The target is a DUF386 domain-containing protein from Planctomycetota.

Target sequence (residues written without a prefix): MIIDRLSRAAQYRCLSPHISKAIDFITRADVETLACGEYELDGRSVYGIVQEYDTILSGENQLSRGTWEAHRKYIDLQLVVSGREGIGWADISTLAAGDYNSQQDFMPLVGDGHVLTLVAGSFMLLYPWDGHMPRLAVGEPEHVRKVVVKITYEDSSRG

Starting antibody Fv (heavy chain H: and light chain L:, each numbered sequentially): VH: QVQLQQSGAELARPGASVKLSCKASGYSFSDSTINWVKQRTGQGLEWIGEISLFFDLIYYNEKFKGKATLTADKSSSTAYMQLSSLTSEDSAVYFCTRRRRLTSSGKLPREYWGQGTLVTVSA VL: QAVVTQESALTTSPGETVTLTCRSSTGAVTALDGANWVQEKPDHLFTGLIGGTSNRLPGVPARFSGSLIGDKAALTITGAQTEDEAIYFCALRYSTTLVFGGGTKLTVL

In silico complex, binder last:
């Protein structure tokens, strides 16, 4: 897992060509004014999603009331454009995994972890071993504008 | 009330440099994204670059890298553009624009334009 | 380098619907190009109209709309008014670079 500010995002281009394309998207000068929807950056290998929603699950015990998730096909690069969002994080080895849904690239998880706060201009890079729980309120629920880039994960250990 | 006040006309010799200013008033300067645009007489607009004060990002049109340098001074709420190694091709009116970062209300920001600064490079 | 092409001039009448277009030299215009539209009136009076292809900016009259039509971005003025006589620039984003078209002079007679 990586968490950083948009002003320092360029240093992570070296991680892969696909991550470099994702970083180009989140560092666009017009990222704040893009319409909600999907954007193909390299077909379905790298695509962006611009979305808006209200955060939920305010107060203590947020992580026991939400659903943990992880992905196998895609790395997530998640940018908060406006508002604030809490994201639960834990390594999947510390969580109890449910069944993986290959159609949705979704694995539900149960357990505990840490809440990380993303303010506007902050991003996270979440690999398949990063269990996470998005949409958490930071204090009171608030409206957020978010960009998620789905980046195909290539693991040479997967035959 | 939001306003952008640009510096006065510049008359310069070839090879010199000029520094144009764009003073902003109204909402917090640190919430600003400032663009710079060139317009030659009887021609269209060219985008020079952008500075995002909230995200701490600066973008340049490749054509203007090495020609233009964008800076800002938060204490005076002023953005600057320096043009170096001037030639007759740099004679134009230069505009700054300003928009606020997207707020949590989800409303799109207004775009404000300065009055322009005429730069004349003598042959 | 990418070139953005607009009609040089168009003429319309009050109450008519007019559509200005914006074409890219690199291919079809898509939502990823983030088309912007700006109005210039005499004495360098600029007003941003549309951002992100179709998003009307605050304070812009509802008669202005942005869209994609075929391979082009479009600005449509539904029920043109005499005060809409102006030069209209579109801009497309190519990666980090914004490129303006040559502008369309709209005359309303």
């Amino acid at each position: 897992m990586i968490i950083d500010r948009l002003s320092r995002a360029a240093q992570y281009r070296c991680l892969s060509p696909h991550i470099s394309k994702a970083i180009d998207f989140i560092t666009r000068a017009d990222v704040e004014t893009l319409a909600c929807g999907e954007y193909e950056l390299d077909g379905r290998s790298v695509y962006g999603i611009v979305q808006e929603y209200d955060t939920i699950l305010s107060g203590e015990n947020q992580l026991s009331r939400g659903t943990w998730e992880a992905h196998r096909k895609y790395i997530d690069l998640q940018l908060v454009v406006s508002g604030r969002e809490g994201i639960g994080w834990a390594d999947i080895s510390t969580l109890a995994a449910g069944d993986y849904n290959s159609q949705q690239d979704f694995m539900p998880l149960v357990g505990d972890g840490h809440v990380l706060t993303l303010v506007a201009g902050s991003f996270m890079l979440l690999y398949p071993w990063d269990g996470h729980m998005p949409r958490l309120a930071v204090g009171e629920p608030e409206h957020v504008r978010k960009v998620v880039v789905k980046i195909t994960y290539e693991d040479s250990s997967r035959g | 009330q939001v306003q952008l006040q640009q510096s006065g006309a510049e008359l310069a010799r070839p090879g010199a440099s000029v520094k144009l200013s764009c003073k902003a008033s109204g909402y917090s300067f640190s919430d600003s994204t400032i663009n710079w645009v060139k317009q030659r007489t009887g021609q269209g607009l060219e985008w020079i670059g952008e500075i995002s004060l909230f995200f701490d990002l600066i973008y340049y049109n490749e054509k203007f890298k090495g020609k233009a340098t964008l800076t800002a001074d938060k204490s005076s709420s002023t953005a600057y553009m320096q043009l170096s190694s001037l030639t007759s091709e740099d004679s134009a009116v230069y505009f700054c624009t300003r928009r606020r970062r997207l707020t949590s209300s989800g409303k799109l920001p207004r775009e404000y334009w300065g009055q322009g600064t005429l730069v004349t490079v003598s042959a | 380098q990418a070139v953005v092409t607009q009609e040089s001039a168009l003429t319309t009448s009050p109450g008519e619907t007019v559509t200005l277009t914006c074409r890219s030299s690199t291919g079809a215009v898509t939502a990823l190009d983030g088309a912007n539209w700006v109005q210039e009136k005499p004495d360098h009076l600029f007003t941003g109209l549309i951002g992100g292809t179709s998003n009307r900016l605050p304070g812009v009259p509802a008669r202005f709309s942005g869209s994609l039509i075929g391979d082009k971005a479009a600005l449509t003025i539904t029920g043109a008014q005499t005060e809409d006589e102006a030069i209209y620039f579109c801009a497309l984003r190519y990666s980090t670079t914004l490129v303006f078209g040559g502008g369309t002079k709209l005359t309303v007679l």

All structures and changes in binding described here are a computer model's predictions, not measurements.

The first candidate combines L:Gly52Ala in CDR-L2 with L:Arg93Leu in CDR-L3 and gives a large predicted loss against the starting design, which remains the parent. L:Gly52 only grazes Thr33, whereas L:Arg93 packs against Asp30 and forms a salt bridge with it, despite the like charge of Arg28 nearby. Leucine cannot supply that charge pairing, a plausible cause, but the candidate has no reliable pose to inspect.

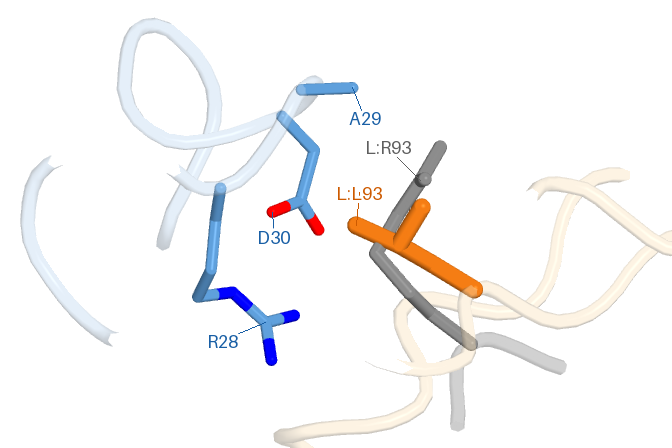
L:Arg93Leu beside Arg28, Ala29 and Asp30, with the old side chain gray, the new one orange and target residues blue. Dashes in these pictures mark polar contacts in a single prediction; the text goes by what most predictions agree on, which may be fewer bonds.

H:Leu57Pro with H:Tyr59Leu, both in CDR-H2, is a predicted loss. In the parent, H:Leu57 rests on Leu6 and Ser7, while H:Tyr59 lies along Thr27, Arg28 and Ala29 and hydrogen bonds to the Thr27 backbone. Neither new residue holds a steady contact, perhaps for lack of reach. The binder shifts, and H:Phe54 and H:Phe55 give up their packing on Ala120, Glu32 and Gly121.

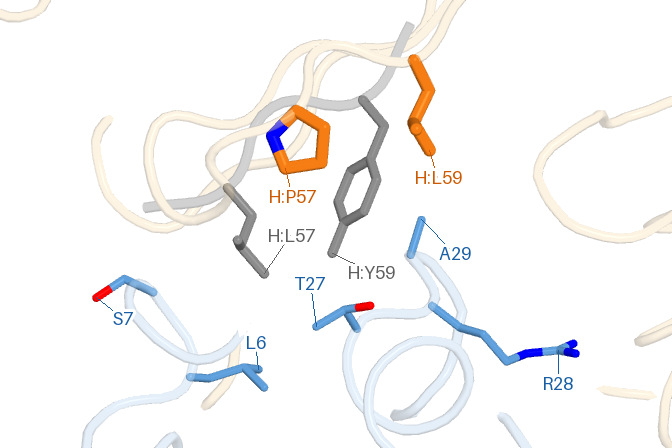
H:Tyr59Leu and H:Leu57Pro with Leu6, Ser7, Thr27, Arg28 and Ala29.

Pairing H:Leu57Pro with H:Arg101Gln in CDR-H3 brings a large predicted loss. No dependable pose emerges. H:Arg101 hardly meets Glu32 in the parent, though its charge may still suit that acidic neighbor. Proline, common to this candidate and the previous one, may also distort CDR-H2 as well as removing the leucine's packing.

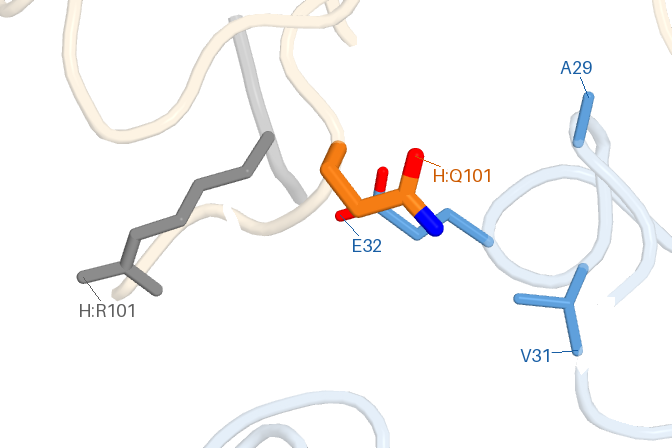
H:Arg101Gln, overlaid on the parent's pose, with Ala29, Val31 and Glu32.

H:Glu50Phe in CDR-H2 and L:Arg93Asp together produce a large predicted loss. The model cannot place this candidate with confidence. Aspartate would face Asp30 with a repelling charge in place of the salt bridge, and phenylalanine adds bulk where H:Glu50 just brushes Ala29. Either could be responsible.

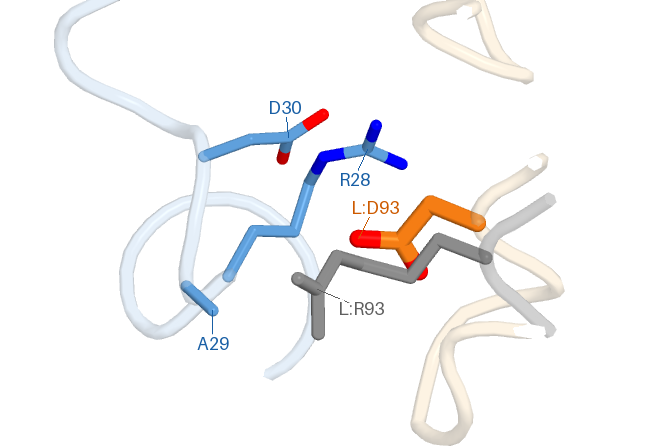
L:Arg93Asp with Arg28, Ala29 and Asp30.

The conservative pair H:Tyr59Phe and H:Arg99Lys, the latter in CDR-H3, comes out as a predicted loss. Both original side chains hydrogen bond to the target's backbone, H:Tyr59 at Thr27 and H:Arg99 at Ala29. Phenylalanine lacks the hydroxyl, and lysine keeps the charge but has less reach and fewer donor groups. Weakening those bonds is a reasonable explanation, although the candidate's pose is too uncertain to confirm it.

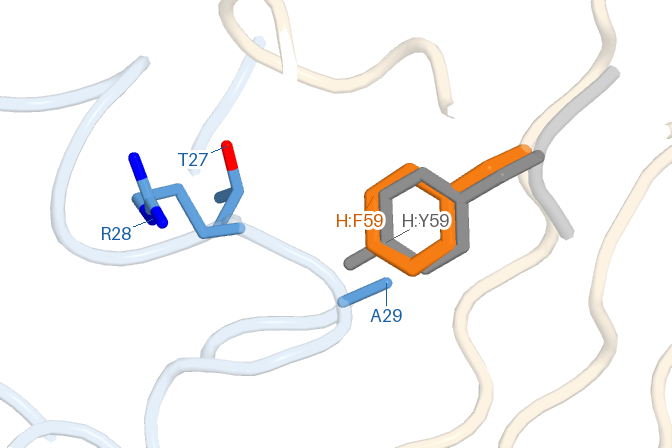
H:Tyr59Phe with Thr27, Arg28 and Ala29.

H:Phe55Ile in CDR-H2 with L:Thr96Asn in CDR-L3 yields a predicted gain and becomes the parent. The phenylalanine packs on Leu6, Glu32 and Gly121; the smaller isoleucine keeps Leu6 and meets Ser7 and Thr27 instead. As the binder moves, H:Phe54 trades Ala120 for Leu6, H:Leu57 lets go, H:Leu102 reaches Val81 and H:Pro109 meets Glu32. Neither residue at L:96 has a lasting contact here, so the benefit may lie in the new seating, which cannot be credited to one replacement.

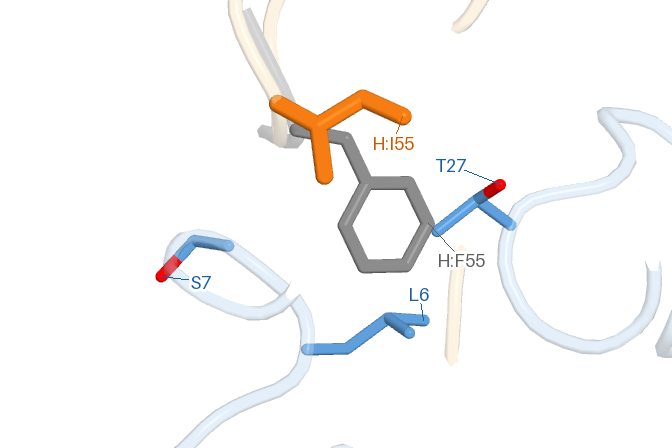
H:Phe55Ile, with the old binder overlaid on the new pose, beside Leu6, Ser7 and Thr27.

With H:Thr103Leu in CDR-H3 and L:Gly34Gln in CDR-L1, the result is a predicted loss. Both original residues only skim the target. The leucine now packs on Glu32, and the glutamine lies against Asp30 and Leu34, bonding to the Asp30 backbone. However, H:Leu102 loses Val81, H:Pro109 loses Glu32, and a backbone hydrogen bond between L:Gly52 and Thr33 disappears. The new contacts seem to come at the expense of existing ones.

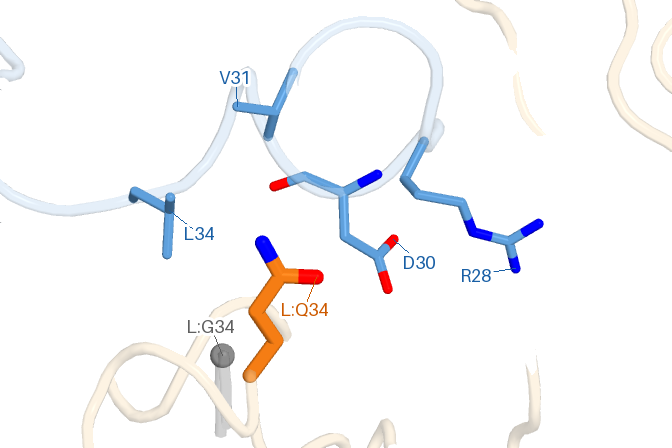
L:Gly34Gln with Arg28, Asp30, Val31 and Leu34.

Combining H:Ile55Tyr with L:Gly34Gln leads to a predicted loss. Tyrosine returns to the Leu6, Glu32 and Gly121 site that phenylalanine occupied, adding hydrogen bonds to Glu32 and the Val81 backbone. The glutamine bonds to Asp30 and Thr33. The pose shifts, restoring the H:Tyr59 bond to Thr27 but pulling H:Pro109 off Glu32 and Thr33. These contacts do not readily explain the result, though the glutamine has now appeared in two losses.

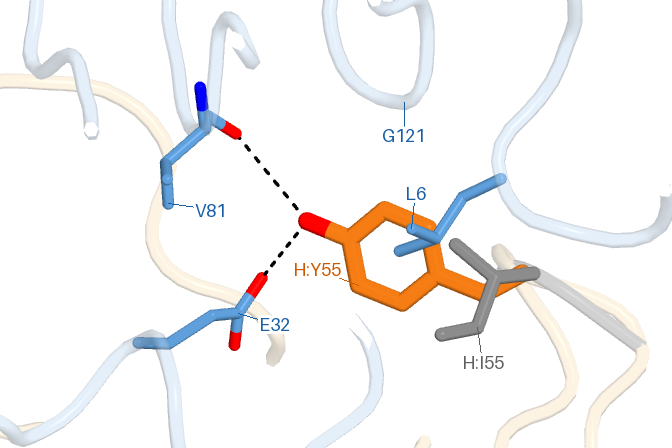
H:Ile55Tyr, with the old binder overlaid on the new pose, among Leu6, Glu32, Val81 and Gly121.

A candidate carrying H:Ile55Tyr and the CDR-H3 replacement H:Leu102Pro shows a large predicted loss. The tyrosine makes the same contacts as before, again in a shifted pose. H:Leu102 spans Leu6, Glu32, Val81 and Gly121 in the parent, and its backbone hydrogen bonds to Glu32. Proline keeps only the packing on Glu32 and Val81. With its short ring and no backbone NH to donate, it is the likelier cause.

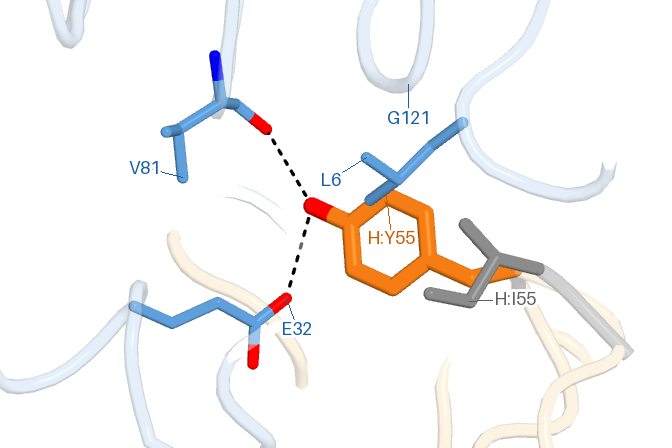
H:Ile55Tyr, with the old binder overlaid on the new pose, and nearby Leu6, Glu32, Val81 and Gly121.

L:Asp33Glu in CDR-L1 together with L:Arg93Met registers a predicted loss. The aspartate has no stable contact, and the longer glutamate only just reaches Arg28. Methionine packs on Arg28 and Asp30, removing the like-charge encounter but also the salt bridge. Hydrogen bonds from L:Gly52 to Thr33 and from L:Asn55 to Leu34 vanish too. Neutral packing appears to be a poor substitute for a charge partner at Asp30.

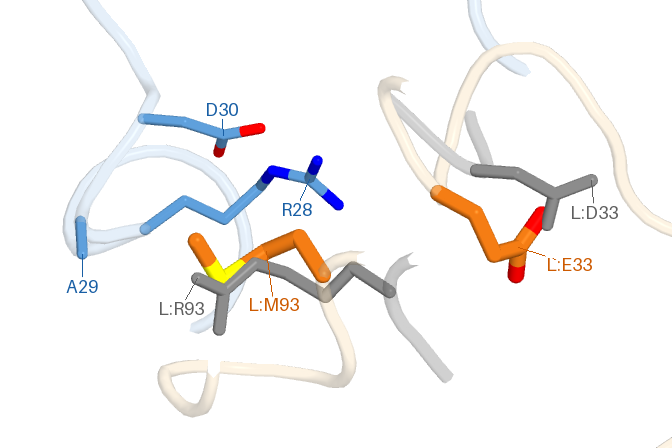
L:Arg93Met and L:Asp33Glu with Arg28, Ala29 and Asp30.

H:Leu102Met with L:Tyr94Ile in CDR-L3 leaves predicted binding essentially unchanged, and the parent is kept. Methionine reproduces the leucine's packing on Leu6, Glu32, Val81 and Gly121, along with the backbone bond to Glu32. Neither residue at L:94 engages the target steadily. H:102 therefore seems to accept another flexible hydrophobic side chain so long as that bond survives.

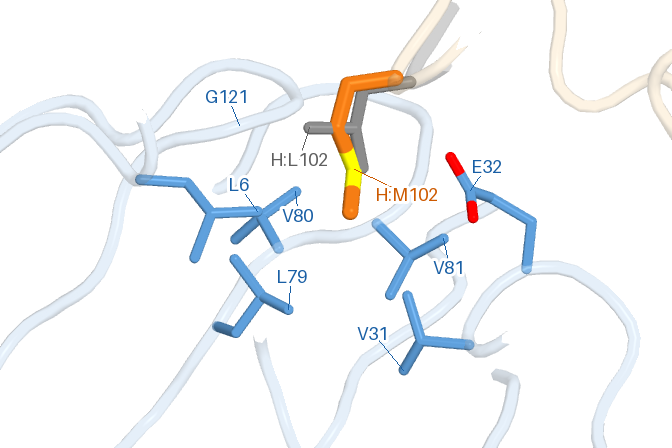
H:Leu102Met with Leu6, Glu32, Val81, Gly121 and neighboring target residues.

For L:Gly34Thr plus L:Arg93Tyr, the model returns a predicted loss. Threonine hydrogen bonds to Asp30 and packs on it and Leu34. Tyrosine lies on Arg28 and Asp30 and bonds to the Ala29 backbone, but the salt bridge is gone. The binder shifts, taking H:Ile55 away from Ser7 and Thr27. Both positions have featured in earlier losses, so either the missing charge or the filled glycine site could be at fault.

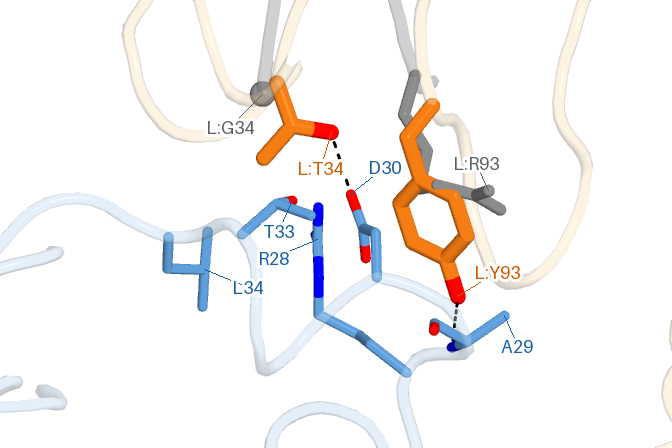
L:Arg93Tyr and L:Gly34Thr with Arg28, Ala29, Asp30, Thr33 and Leu34.

H:Thr103Leu with the framework replacement L:Gly51Ile delivers a predicted gain, and both pass into the new parent. L:Gly51 scarcely reaches Thr33, while isoleucine packs against it, offering a nonpolar surface suited to threonine's methyl group. H:Leu103 merely grazes Ser82. In the shifted pose, H:Tyr59 bonds to the Thr27 backbone and covers Ala29, and H:Leu57 regains Ser7, while H:Ile55 keeps only Leu6. The same leucine accompanied a loss when paired with L:Gln34, which points toward L:Ile51 as the useful partner without isolating its effect.

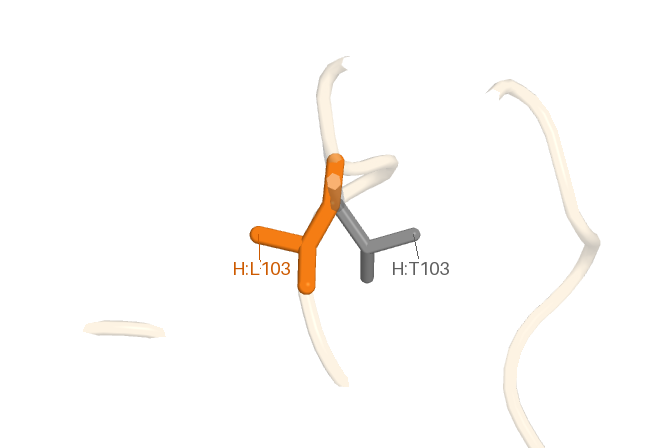
H:Thr103Leu, with the old binder overlaid on the new pose and no target residue close enough to draw.

Introducing H:Ile55Asp and, in CDR-L1, L:Leu32Asp causes a large predicted loss. In the parent, H:Ile55 packs on Leu6, and L:Leu32 packs on Tyr39 while its backbone bonds to Arg28. No credible pose is found for the candidate. Both replacements would put a charge against a largely nonpolar surface, which probably costs packing and makes shedding water unfavorable.

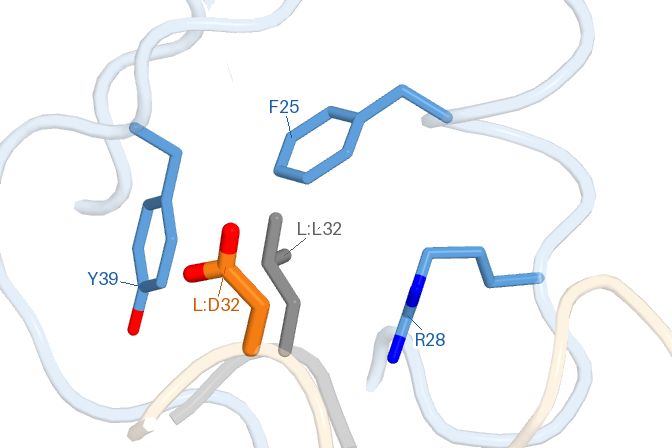
L:Leu32Asp, overlaid on the parent's pose, with Phe25, Arg28 and Tyr39.

H:Ile55Tyr alongside L:Asp33Thr gives a predicted gain and is carried forward. Where isoleucine touches only Leu6, tyrosine also covers Glu32 and Gly121 and hydrogen bonds to Glu32. H:Ser105 gains a bond to Glu52, while H:Leu57 loses Ser7. L:33 has no steady contact before or after, although removing its charge could help near this acidic stretch of the target. Tyrosine's earlier losses came on a different parent with L:Gln34 or H:Pro102, so its value probably depends on its surroundings.

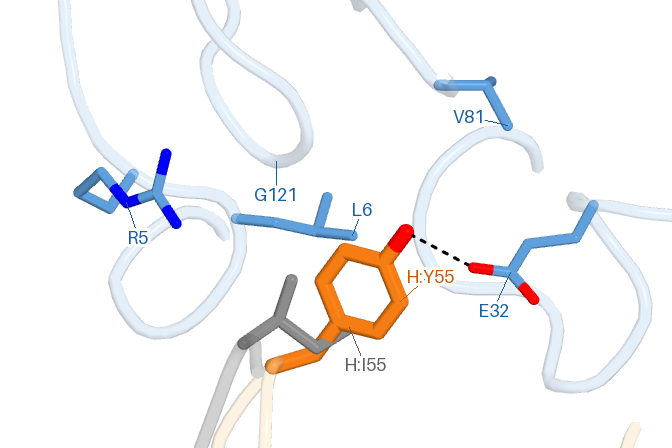
H:Ile55Tyr with Arg5, Leu6, Glu32, Val81 and Gly121.

This candidate is the best overall, with a confidently modelled interface and a large predicted gain over the start. It carries H:Phe55Tyr, H:Thr103Leu, L:Asp33Thr, L:Gly51Ile and L:Thr96Asn.

Final sequence: VH: QVQLQQSGAELARPGASVKLSCKASGYSFSDSTINWVKQRTGQGLEWIGEISLFYDLIYYNEKFKGKATLTADKSSSTAYMQLSSLTSEDSAVYFCTRRRRLLSSGKLPREYWGQGTLVTVSA VL: QAVVTQESALTTSPGETVTLTCRSSTGAVTALTGANWVQEKPDHLFTGLIIGTSNRLPGVPARFSGSLIGDKAALTITGAQTEDEAIYFCALRYSNTLVFGGGTKLTVL

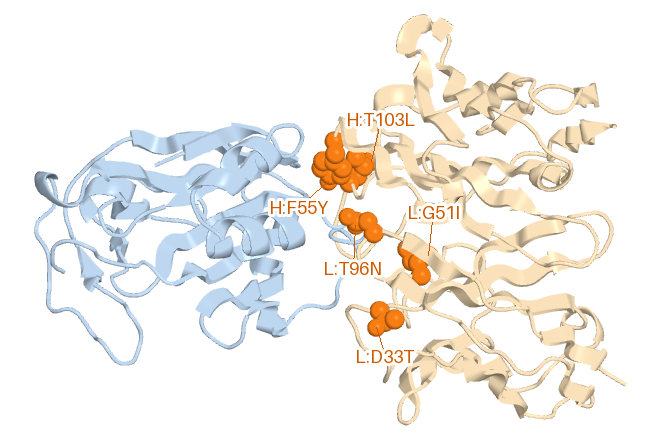
The whole final complex, with the target pale blue, the binder pale orange and side chains that differ from the start as orange spheres.

The predictions favor a binder that follows the target from Thr27 to Thr33 while covering the patch around Leu6 and Gly121. Because replacements came in pairs, the preferences at single positions are inferences. In the heavy chain, they are a tyrosine at H:55 to pack on that patch and bond to Glu32, leucine at H:57 against Leu6, and tyrosine at H:59 to reach the Thr27 backbone. H:102 suits leucine or methionine, with its backbone free to bond to Glu32. H:Phe54 on Ala120 and H:Ser105 on Glu52 add support.

In the light chain, the predictions favor arginine at L:93 for Asp30, a hydrophobic residue at L:32 against Tyr39, and isoleucine at L:51 against Thr33. L:Asn96 also bonds to the Ala29 backbone in the final model. They disfavor proline at H:57 or H:102, aspartate at H:55 or L:32, and giving up L:Arg93. Glycine is the safer choice at L:34, where glutamine and threonine add contacts yet appear only in predicted losses.